The target is a DUF3024 domain-containing protein from Paenibacillus.

Target sequence: MDDFTKKRIMKIMDSYTQNKVPVHLKNQIKVSYKIRGNNVTLIEERQGYKSDIWVQMPVAQFRIDEKRKWKVYWQDSKNKWHFIDDIEPNEDFETQLKIVDEGHNGMFWG

Starting antibody Fv, VH and then VL, each chain numbered sequentially from its first residue: VH: QVQLQESGAEVMKPGASVKISCKATGYTSTSKKMEWMKQRPGGGLEYIGEINLRKGVVYYNEKFKGKATFTADTSSNTAYMQLSSLTSEDSAVYYCARPYENGDYWGQGTTLTVSS VL: DIELTQSPATLSVTPGDSVSLSCRASQSLGNHLHWYQQKSHEPPRLLIKYTSKRISGIPSRFSGSGSGTDFTLSINSVETEDFGMYFCGQKVFPFATFGGGTKLEIK

Co-folded model of the target and the binder:
Amino acid sequence: MDDFTKKRIMKIMDSYTQNKVPVHLKNQIKVSYKIRGNNVTLIEERQGYKSDIWVQMPVAQFRIDEKRKWKVYWQDSKNKWHFIDDIEPNEDFETQLKIVDEGHNGMFWG
Amino acid sequence: QVQLQESGAEVMKPGASVKISCKATGYTSTSKKMEWMKQRPGGGLEYIGEINLRKGVVYYNEKFKGKATFTADTSSNTAYMQLSSLTSEDSAVYYCARPYENGDYWGQGTTLTVSS
Amino acid sequence: DIELTQSPATLSVTPGDSVSLSCRASQSLGNHLHWYQQKSHEPPRLLIKYTSKRISGIPSRFSGSGSGTDFTLSINSVETEDFGMYFCGQKVFPFATFGGGTKLEIK
Repeated sequence: MDDFTKKRIMKIMDSYTQNKVPVHLKNQIKVSYKIRGNNVTLIEERQGYKSDIWVQMPVAQFRIDEKRKWKVYWQDSKNKWHFIDDIEPNEDFETQLKIVDEGHNGMFWG
Repeated sequence: QVQLQESGAEVMKPGASVKISCKATGYTSTSKKMEWMKQRPGGGLEYIGEINLRKGVVYYNEKFKGKATFTADTSSNTAYMQLSSLTSEDSAVYYCARPYENGDYWGQGTTLTVSS
Repeated sequence: DIELTQSPATLSVTPGDSVSLSCRASQSLGNHLHWYQQKSHEPPRLLIKYTSKRISGIPSRFSGSGSGTDFTLSINSVETEDFGMYFCGQKVFPFATFGGGTKLEIK
């Protein structure tokens, strides 16, 4: 993605990930993101019950296509990404982020 | 069809510890969350926390941190909750549940009675 | 911490009556409010998810409405199997909370 779009996404995602977890729960749950190429990956981290190591769990991935529309993907139990066909591709990244934030019938944050 | 089977009722003395199991059978996915709830007499429900059976990660409601400890055996699709340093306030029915499928699945409940 | 306040605590009705159960949140939930039914000696059963989405197999006499902080479960023409406890619950990440419940009982 171009630098202007990347900077806008970083501003949105910095704010979102900083505010997603209530302050008093940040010792148990962390939320972050990664940008790689045209992909924005939303990540949750928690500690395992067997160790103090923080385990990364991808929540969702946003992919911008050649029509400059954001597609939303979910990751299955085998770490494979799948397009979500009942979430329409949309130019507005914040619309797609809101759908993920609201859980989309329990598909995310569950 | 998913079914959740909890371990049987327990009668315990103050200061003891107890371990409640919840086994999932039927339709399964390797990436599964299991939630735990407490229901005291009078009907109030409290969320204790959750474990991800595949990743082995946990979250505890701060009220239950130090009281409840979650573990799992992923090979048997079984989640466990240990309650430590039991008091009469721990007397309740404890449920495991699996959210975010086609409907909610709840175990039958485990009644814990803590009395001297 | 999100608090859910249910009212009334008890509704005494005759089968065939229509009723509304209220759940009020201490802060906005958007549509992240769910309704559960619990009959005596049974686990809770999810009736409605995300304010208004009826779970498969739940009769159409159950409906949910509201948004933000004020939510309602409506039962049109109560049937005898409907008596029991009703809870609202929210699962705004990462923390679930439940209301104190409304008892629906026969008059």

The structures are modelled and the binding effects, however plausible, are only predictions; none of this was measured.

The first design carried the mutation T30K in the first CDR loop of VH. Thr30 had no steady contact with the target, so the mutation put a long, positively charged side chain where a short polar one had been idle. In the prediction the design came out level with the starting antibody, which stayed the running best. Lys30 did find neighbours, lying against Trp74 and Met107 of the target. Perhaps holding a flexible, charged chain against these largely nonpolar side chains cost about as much as the contact returned.

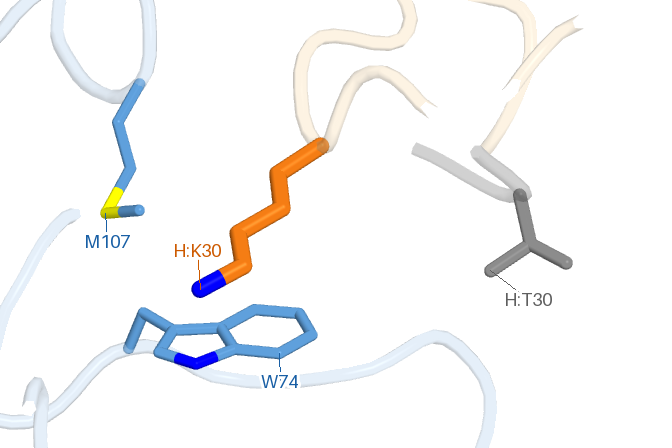
VH T30K, with the old side chain in gray, the new one in orange and target residues Trp74 and Met107 in blue. These views use one predicted model apiece and draw its polar contacts as dashes; the text counts only contacts that most of the models share.

Next came S31N, one position along in the same VH loop. Ser31 made no steady contact with the target, and the mutation exchanged one small polar side chain for another, slightly larger and carrying an amide. This design came out ahead in the prediction, and Asn31 was carried forward in the new running best. Asn31 did not touch the target steadily either, so the contacts do not explain the gain.

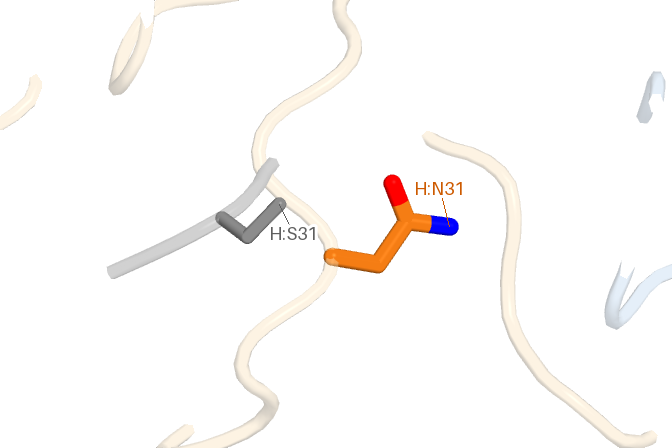
VH S31N, with no target residue close enough to be drawn.

The third design turned to VL and its third CDR loop, with the mutation F93L. Phe93 lay against Lys20, Ile29, Glu44 and Trp109 of the target, a mostly greasy patch with charged groups at hand. Leucine is also nonpolar, but smaller and without an aromatic ring. The design fell far behind in the prediction, and the running best kept Phe93. Leu93 still met Lys20, Ile29 and Trp109 and added Val21, but it lost Glu44, and the whole pose shifted. VH Thr71 and Ala72 lost contacts with target Tyr49, while VL Tyr50 took up a hydrogen bond to the backbone of Glu102 as VL His32 gave one up. The likely reason is that leucine lacks the broad, flat ring that suits this patch, Trp109 above all.

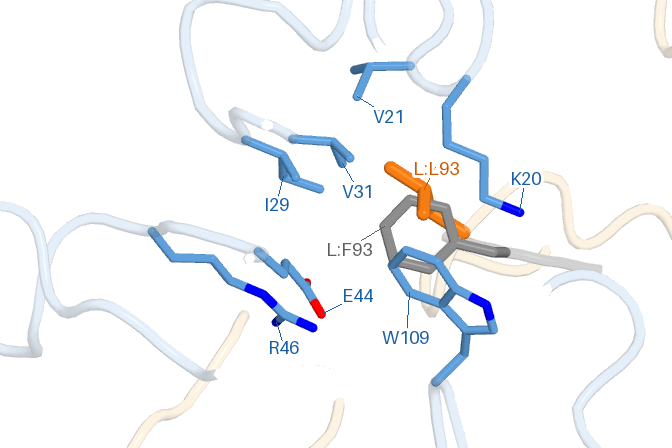
VL F93L, with target residues Lys20, Val21, Ile29, Val31, Glu44, Arg46 and Trp109.

The neighbouring VL residue was changed in the next design, by P94A. Pro94 rested on target Leu25 and Ile29, and alanine is nonpolar too, but offers less surface. In the prediction this design came out behind, so Pro94 stayed. Ala94 kept only a faint touch on Arg46 and lost both of the nonpolar partners. The simplest inference is that alanine was too small to cover them.

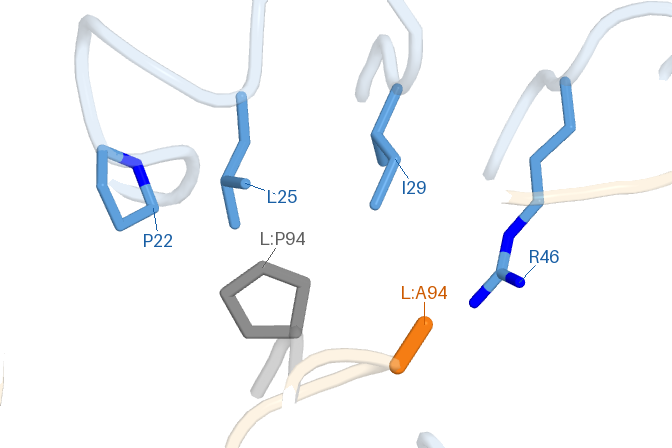
VL P94A, with target residues Pro22, Leu25, Ile29 and Arg46.

Y100N followed, in the third CDR loop of VH. In the running best, Tyr100 had no steady contact with the target, so the mutation replaced a large aromatic side chain with a small polar one at a position that was doing little visible work. The prediction put the design level with the running best, which was left unchanged. Asn100 made no steady contact either, which fits the result: there was no evident contact to lose, and none was gained.

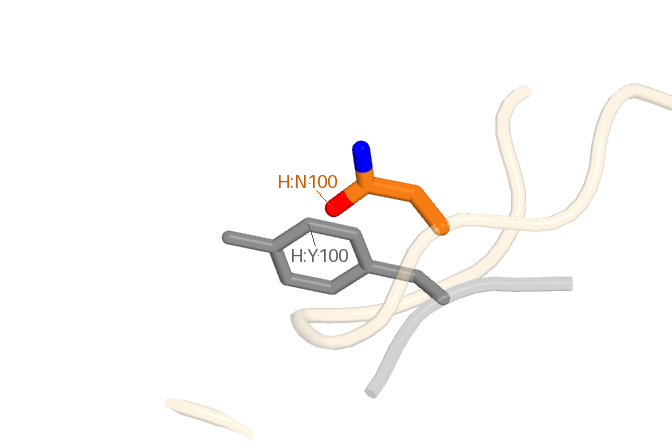
VH Y100N, with no target residue close enough to be drawn.

The next design altered the adjacent residue of that loop, with E101L. Glu101 only grazed target Asn105, and leucine exchanged its negative charge for a nonpolar side chain. The design came out behind in the prediction, and Glu101 was retained. Leu101 settled against Gly106, so it had, if anything, the firmer contact. A nonpolar side chain may simply be a poor companion for the polar Asn105 nearby.

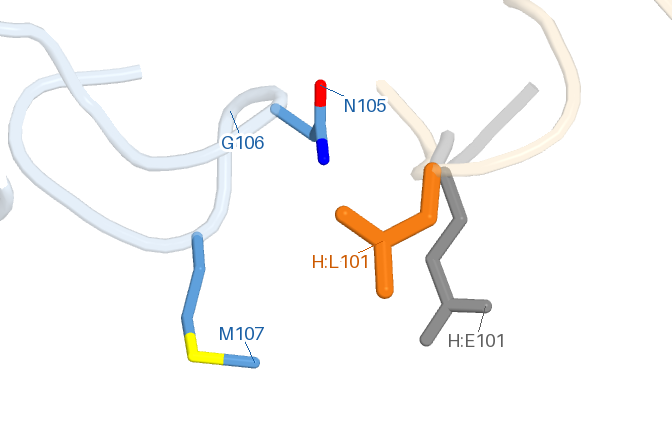
VH E101L, with target residues Asn105, Gly106 and Met107.

L53I then made a subtle change in the second CDR loop of VH. Leu53 had no steady contact with the target, and isoleucine is equally nonpolar but branches closer to the backbone. In the prediction the design came out behind, and Leu53 stayed. Ile53 also made no steady contact. Elsewhere, VL Phe93 picked up Val21 and Val31 of the target, while VH Ala72 stopped packing against Tyr49. These scattered shifts do not account for the result.

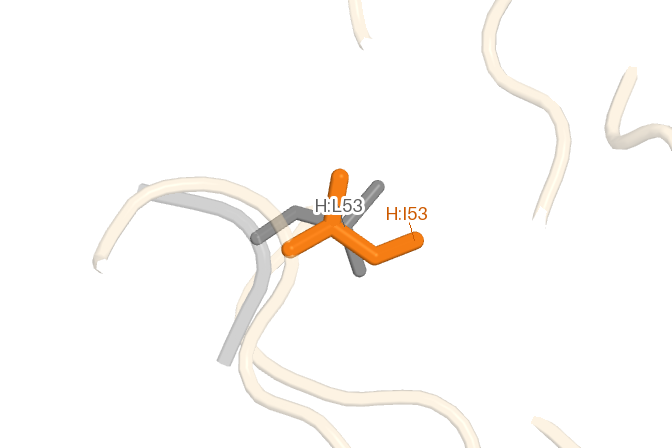
VH L53I, with no target residue close enough to be drawn.

Y59E came next, at the end of the same VH loop. Tyr59 lay across Leu25, Gln28, Ile29 and Arg46 of the target, and glutamate would bring a negative charge in place of the ring. That might suit Arg46, but not Leu25 or Ile29. The design fell far behind in the prediction, and the running best kept Tyr59. No reliable placement of the antibody on the target emerged, so there are no contacts to read for Glu59. A charge set among nonpolar side chains is a plausible cause.

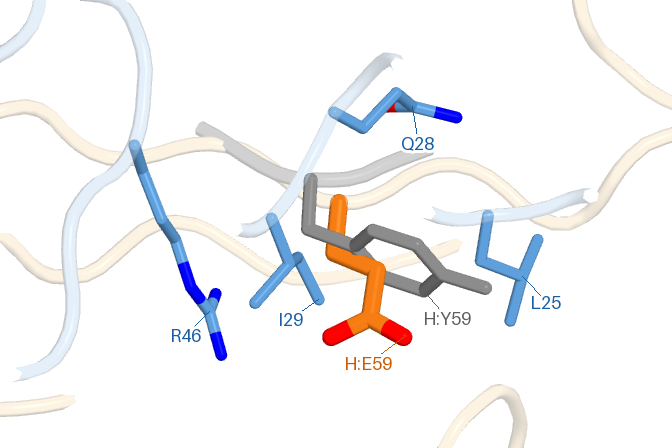
VH Y59E, with target residues Leu25, Gln28, Ile29 and Arg46.

In the following design the mutation was D104G, in the third CDR loop of VH. Asp104 had no steady contact with the target; glycine removed its charge and its side chain together. This design came out ahead in the prediction and became the running best, now with both Asn31 and Gly104. Gly104 touched nothing steadily, though nearby VH Glu101 now packed on target Gly110. Glycine's flexibility may have let the loop settle better, but the contacts give only thin support for that.

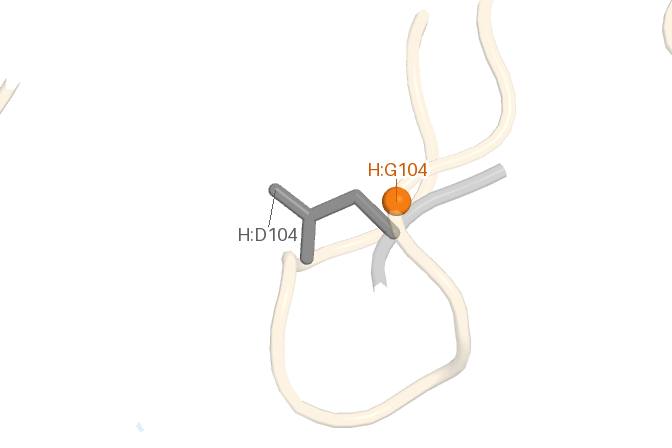
VH D104G, with no target residue close enough to be drawn.

P94A was then tried again in VL, on this changed background. Pro94 was still lying on Leu25 and Ile29 of the target. Once more the design came out behind in the prediction, and the proline stayed. Ala94 had only faint touches on Ile29 and Arg46. Around it, VH Tyr59 gained Leu25 but let go of Arg46, and VH Glu62 exchanged its packing on Leu25 for a hydrogen bond to Asn27. The earlier inference still fits: alanine offers too little nonpolar surface here.

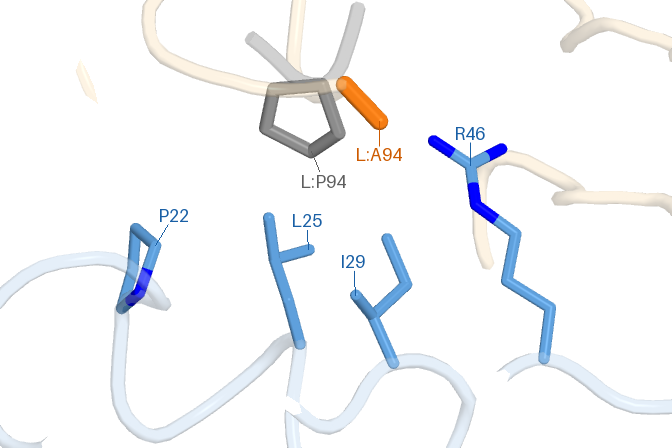
VL P94A on the later background, with target residues Pro22, Leu25, Ile29 and Arg46.

The next design combined two VH mutations, Y59A and Y100N. Tyr59 packed on Gln28, Ile29 and Arg46 of the target, whereas Tyr100 had no steady contact. Both large aromatic side chains gave way to small ones, nonpolar at 59 and polar at 100. The pair came out ahead in the prediction, and both were carried forward. Ala59 kept Ile29 and Arg46, Asn100 touched nothing steadily, and VL Pro94 gained target Pro22. A small nonpolar residue at 59 may relieve crowding while staying compatible with Ile29. Since Y100N alone had been level on an earlier background, Y59A is the likelier source of the gain, but the pair was not separated here.

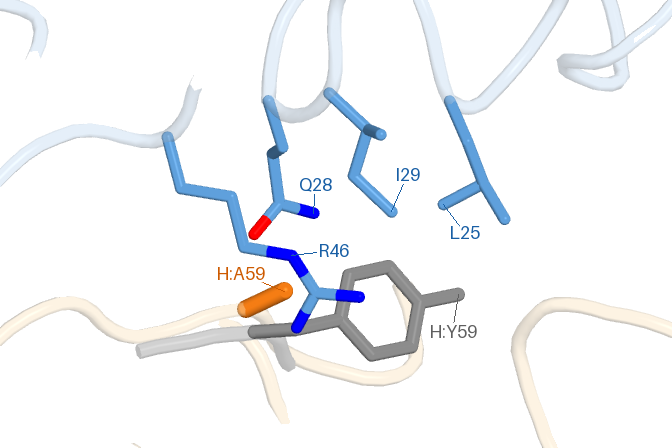
VH Y59A, with target residues Leu25, Gln28, Ile29 and Arg46.

Another VH pair followed, S29Y and N52H. Ser29, in the first CDR loop, had no steady contact, and Asn52, in the second, only brushed target Met57. Both mutations brought in larger, ring-bearing side chains. The design fell far behind in the prediction, and neither was kept. His52 packed on Met57, while Tyr29 found no steady partner. Meanwhile hydrogen bonds were lost from VH Lys33 to the backbone of Gly110, from VL His32 to the backbone of Glu102 and from VL Lys53 to Asn105. Those losses probably contributed, though this design cannot say which mutation caused them.

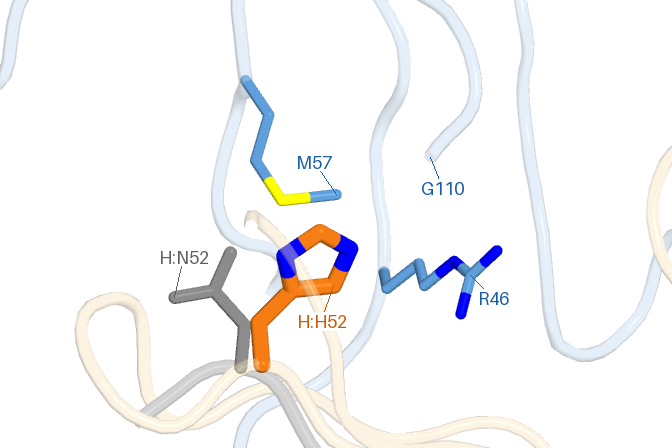
VH N52H, with target residues Arg46, Met57 and Gly110.

P94A in VL was then tested against the new running best, in which Pro94 lay on Pro22, Leu25 and Ile29 of the target. This time the design fell far behind in the prediction, and Pro94 stayed. Ala94 merely skimmed Ile29 and Arg46. VL Asp1 gained a hydrogen bond to His24, while VL Phe93 took up Pro22 and lost Glu44. With the small Ala59 now in VH, the proline may have been supplying more of the nonpolar cover, making its loss more costly.

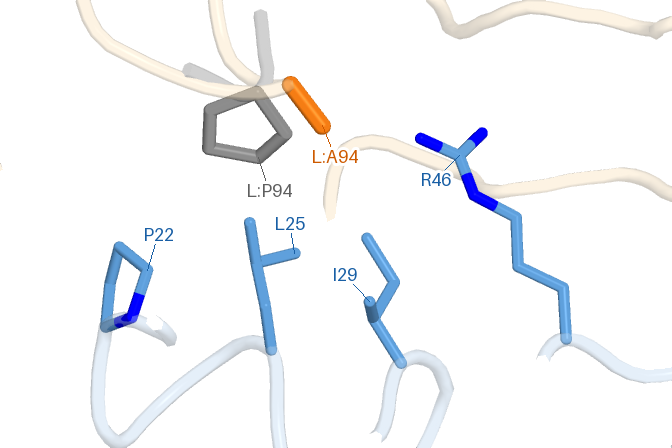
VL P94A beside VH Ala59, with target residues Pro22, Leu25, Ile29 and Arg46.

The next design paired S29Y with A59Y, both in VH, the second restoring the original tyrosine. Ser29 had no steady contact, and Ala59 packed on Ile29 and Arg46 of the target. In the prediction the pair fell far behind, and the running best kept Ser29 and Ala59. Tyr29 reached Met107, and Tyr59 again covered Leu25, Gln28, Ile29 and Arg46. Yet VH Lys33 moved its hydrogen bond from the backbone of Gly110 to that of Trp109, and VL His32 lost its bond to the backbone of Glu102. The added bulk may have disturbed the surrounding fit, but the pair does not show which tyrosine was responsible.

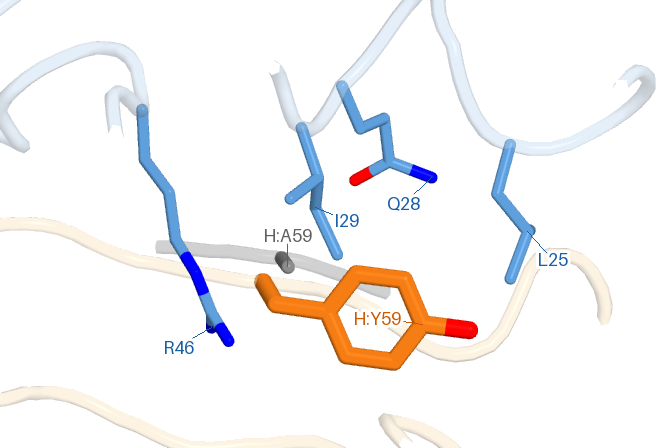
VH A59Y, with target residues Leu25, Gln28, Ile29 and Arg46.

S29Y was then made alone in VH, again replacing a small polar side chain that had no steady contact. It too fell far behind in the prediction, and Ser29 was kept. Tyr29 found no steady contact, and VH Arg54 gained a hydrogen bond to the backbone of target Ser77. The contacts do not explain so large a loss; a bulky ring may not suit this part of the loop. The result does show that S29Y could account for much of the deficit in both earlier pairs, leaving N52H and A59Y unjudged.

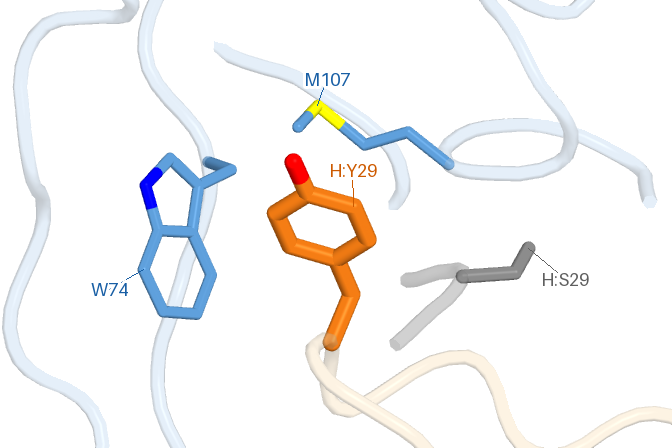
VH S29Y, with target residues Trp74 and Met107.

The overall best was therefore the design carrying S31N, Y59A, Y100N and D104G, all in VH. It came out far ahead of the starting antibody in the prediction.

Final design, VH and then VL: VH: QVQLQESGAEVMKPGASVKISCKATGYTSTNKKMEWMKQRPGGGLEYIGEINLRKGVVAYNEKFKGKATFTADTSSNTAYMQLSSLTSEDSAVYYCARPNENGGYWGQGTTLTVSS VL: DIELTQSPATLSVTPGDSVSLSCRASQSLGNHLHWYQQKSHEPPRLLIKYTSKRISGIPSRFSGSGSGTDFTLSINSVETEDFGMYFCGQKVFPFATFGGGTKLEIK

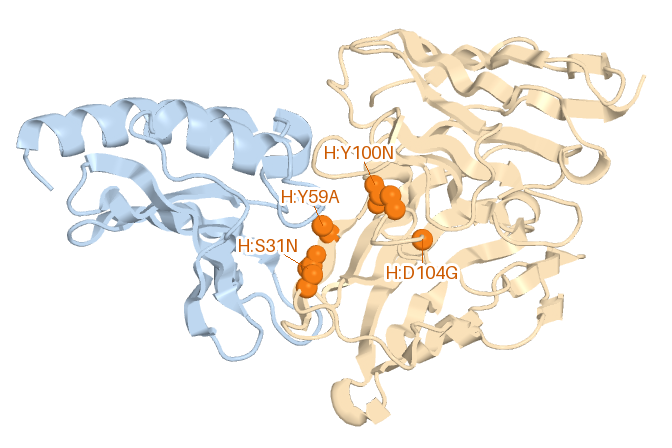
The whole modelled complex, with the target in pale blue, the binder in pale orange and the side chains that differ from the start as orange spheres.

What the predictions favor for this target is, first, a well-filled nonpolar patch. VL position 93 wants a large aromatic side chain against Ile29 and Trp109, since leucine fell far short. VL position 94 wants proline against Pro22, Leu25 and Ile29, since alanine lost ground on every background tried. VH position 59 should avoid a negative charge and seems to favor a small nonpolar residue, though alanine's gain came alongside Y100N and tyrosine's return came alongside S29Y.

Around that patch, the modelled contacts point to polar partners that were never mutated: VH Glu50 in a salt bridge with Arg46, VH Lys33 bonding to the backbone of Gly110, and VL His32, Tyr50 and Lys53 bonding around Glu102 to Gly106. VH Gly56, Val58 and Ala72 add backbone hydrogen bonds to Gln47 and Tyr49. All of these seem sensible to preserve.

Away from direct contact, the predictions favor a small residue at VH 29, asparagine at 31, leucine at 53 and glycine at 104. They favor glutamate over leucine at VH 101, and are indifferent to lysine at 30. Extra contact alone was no guide: several side chains gained neighbours without any predicted benefit.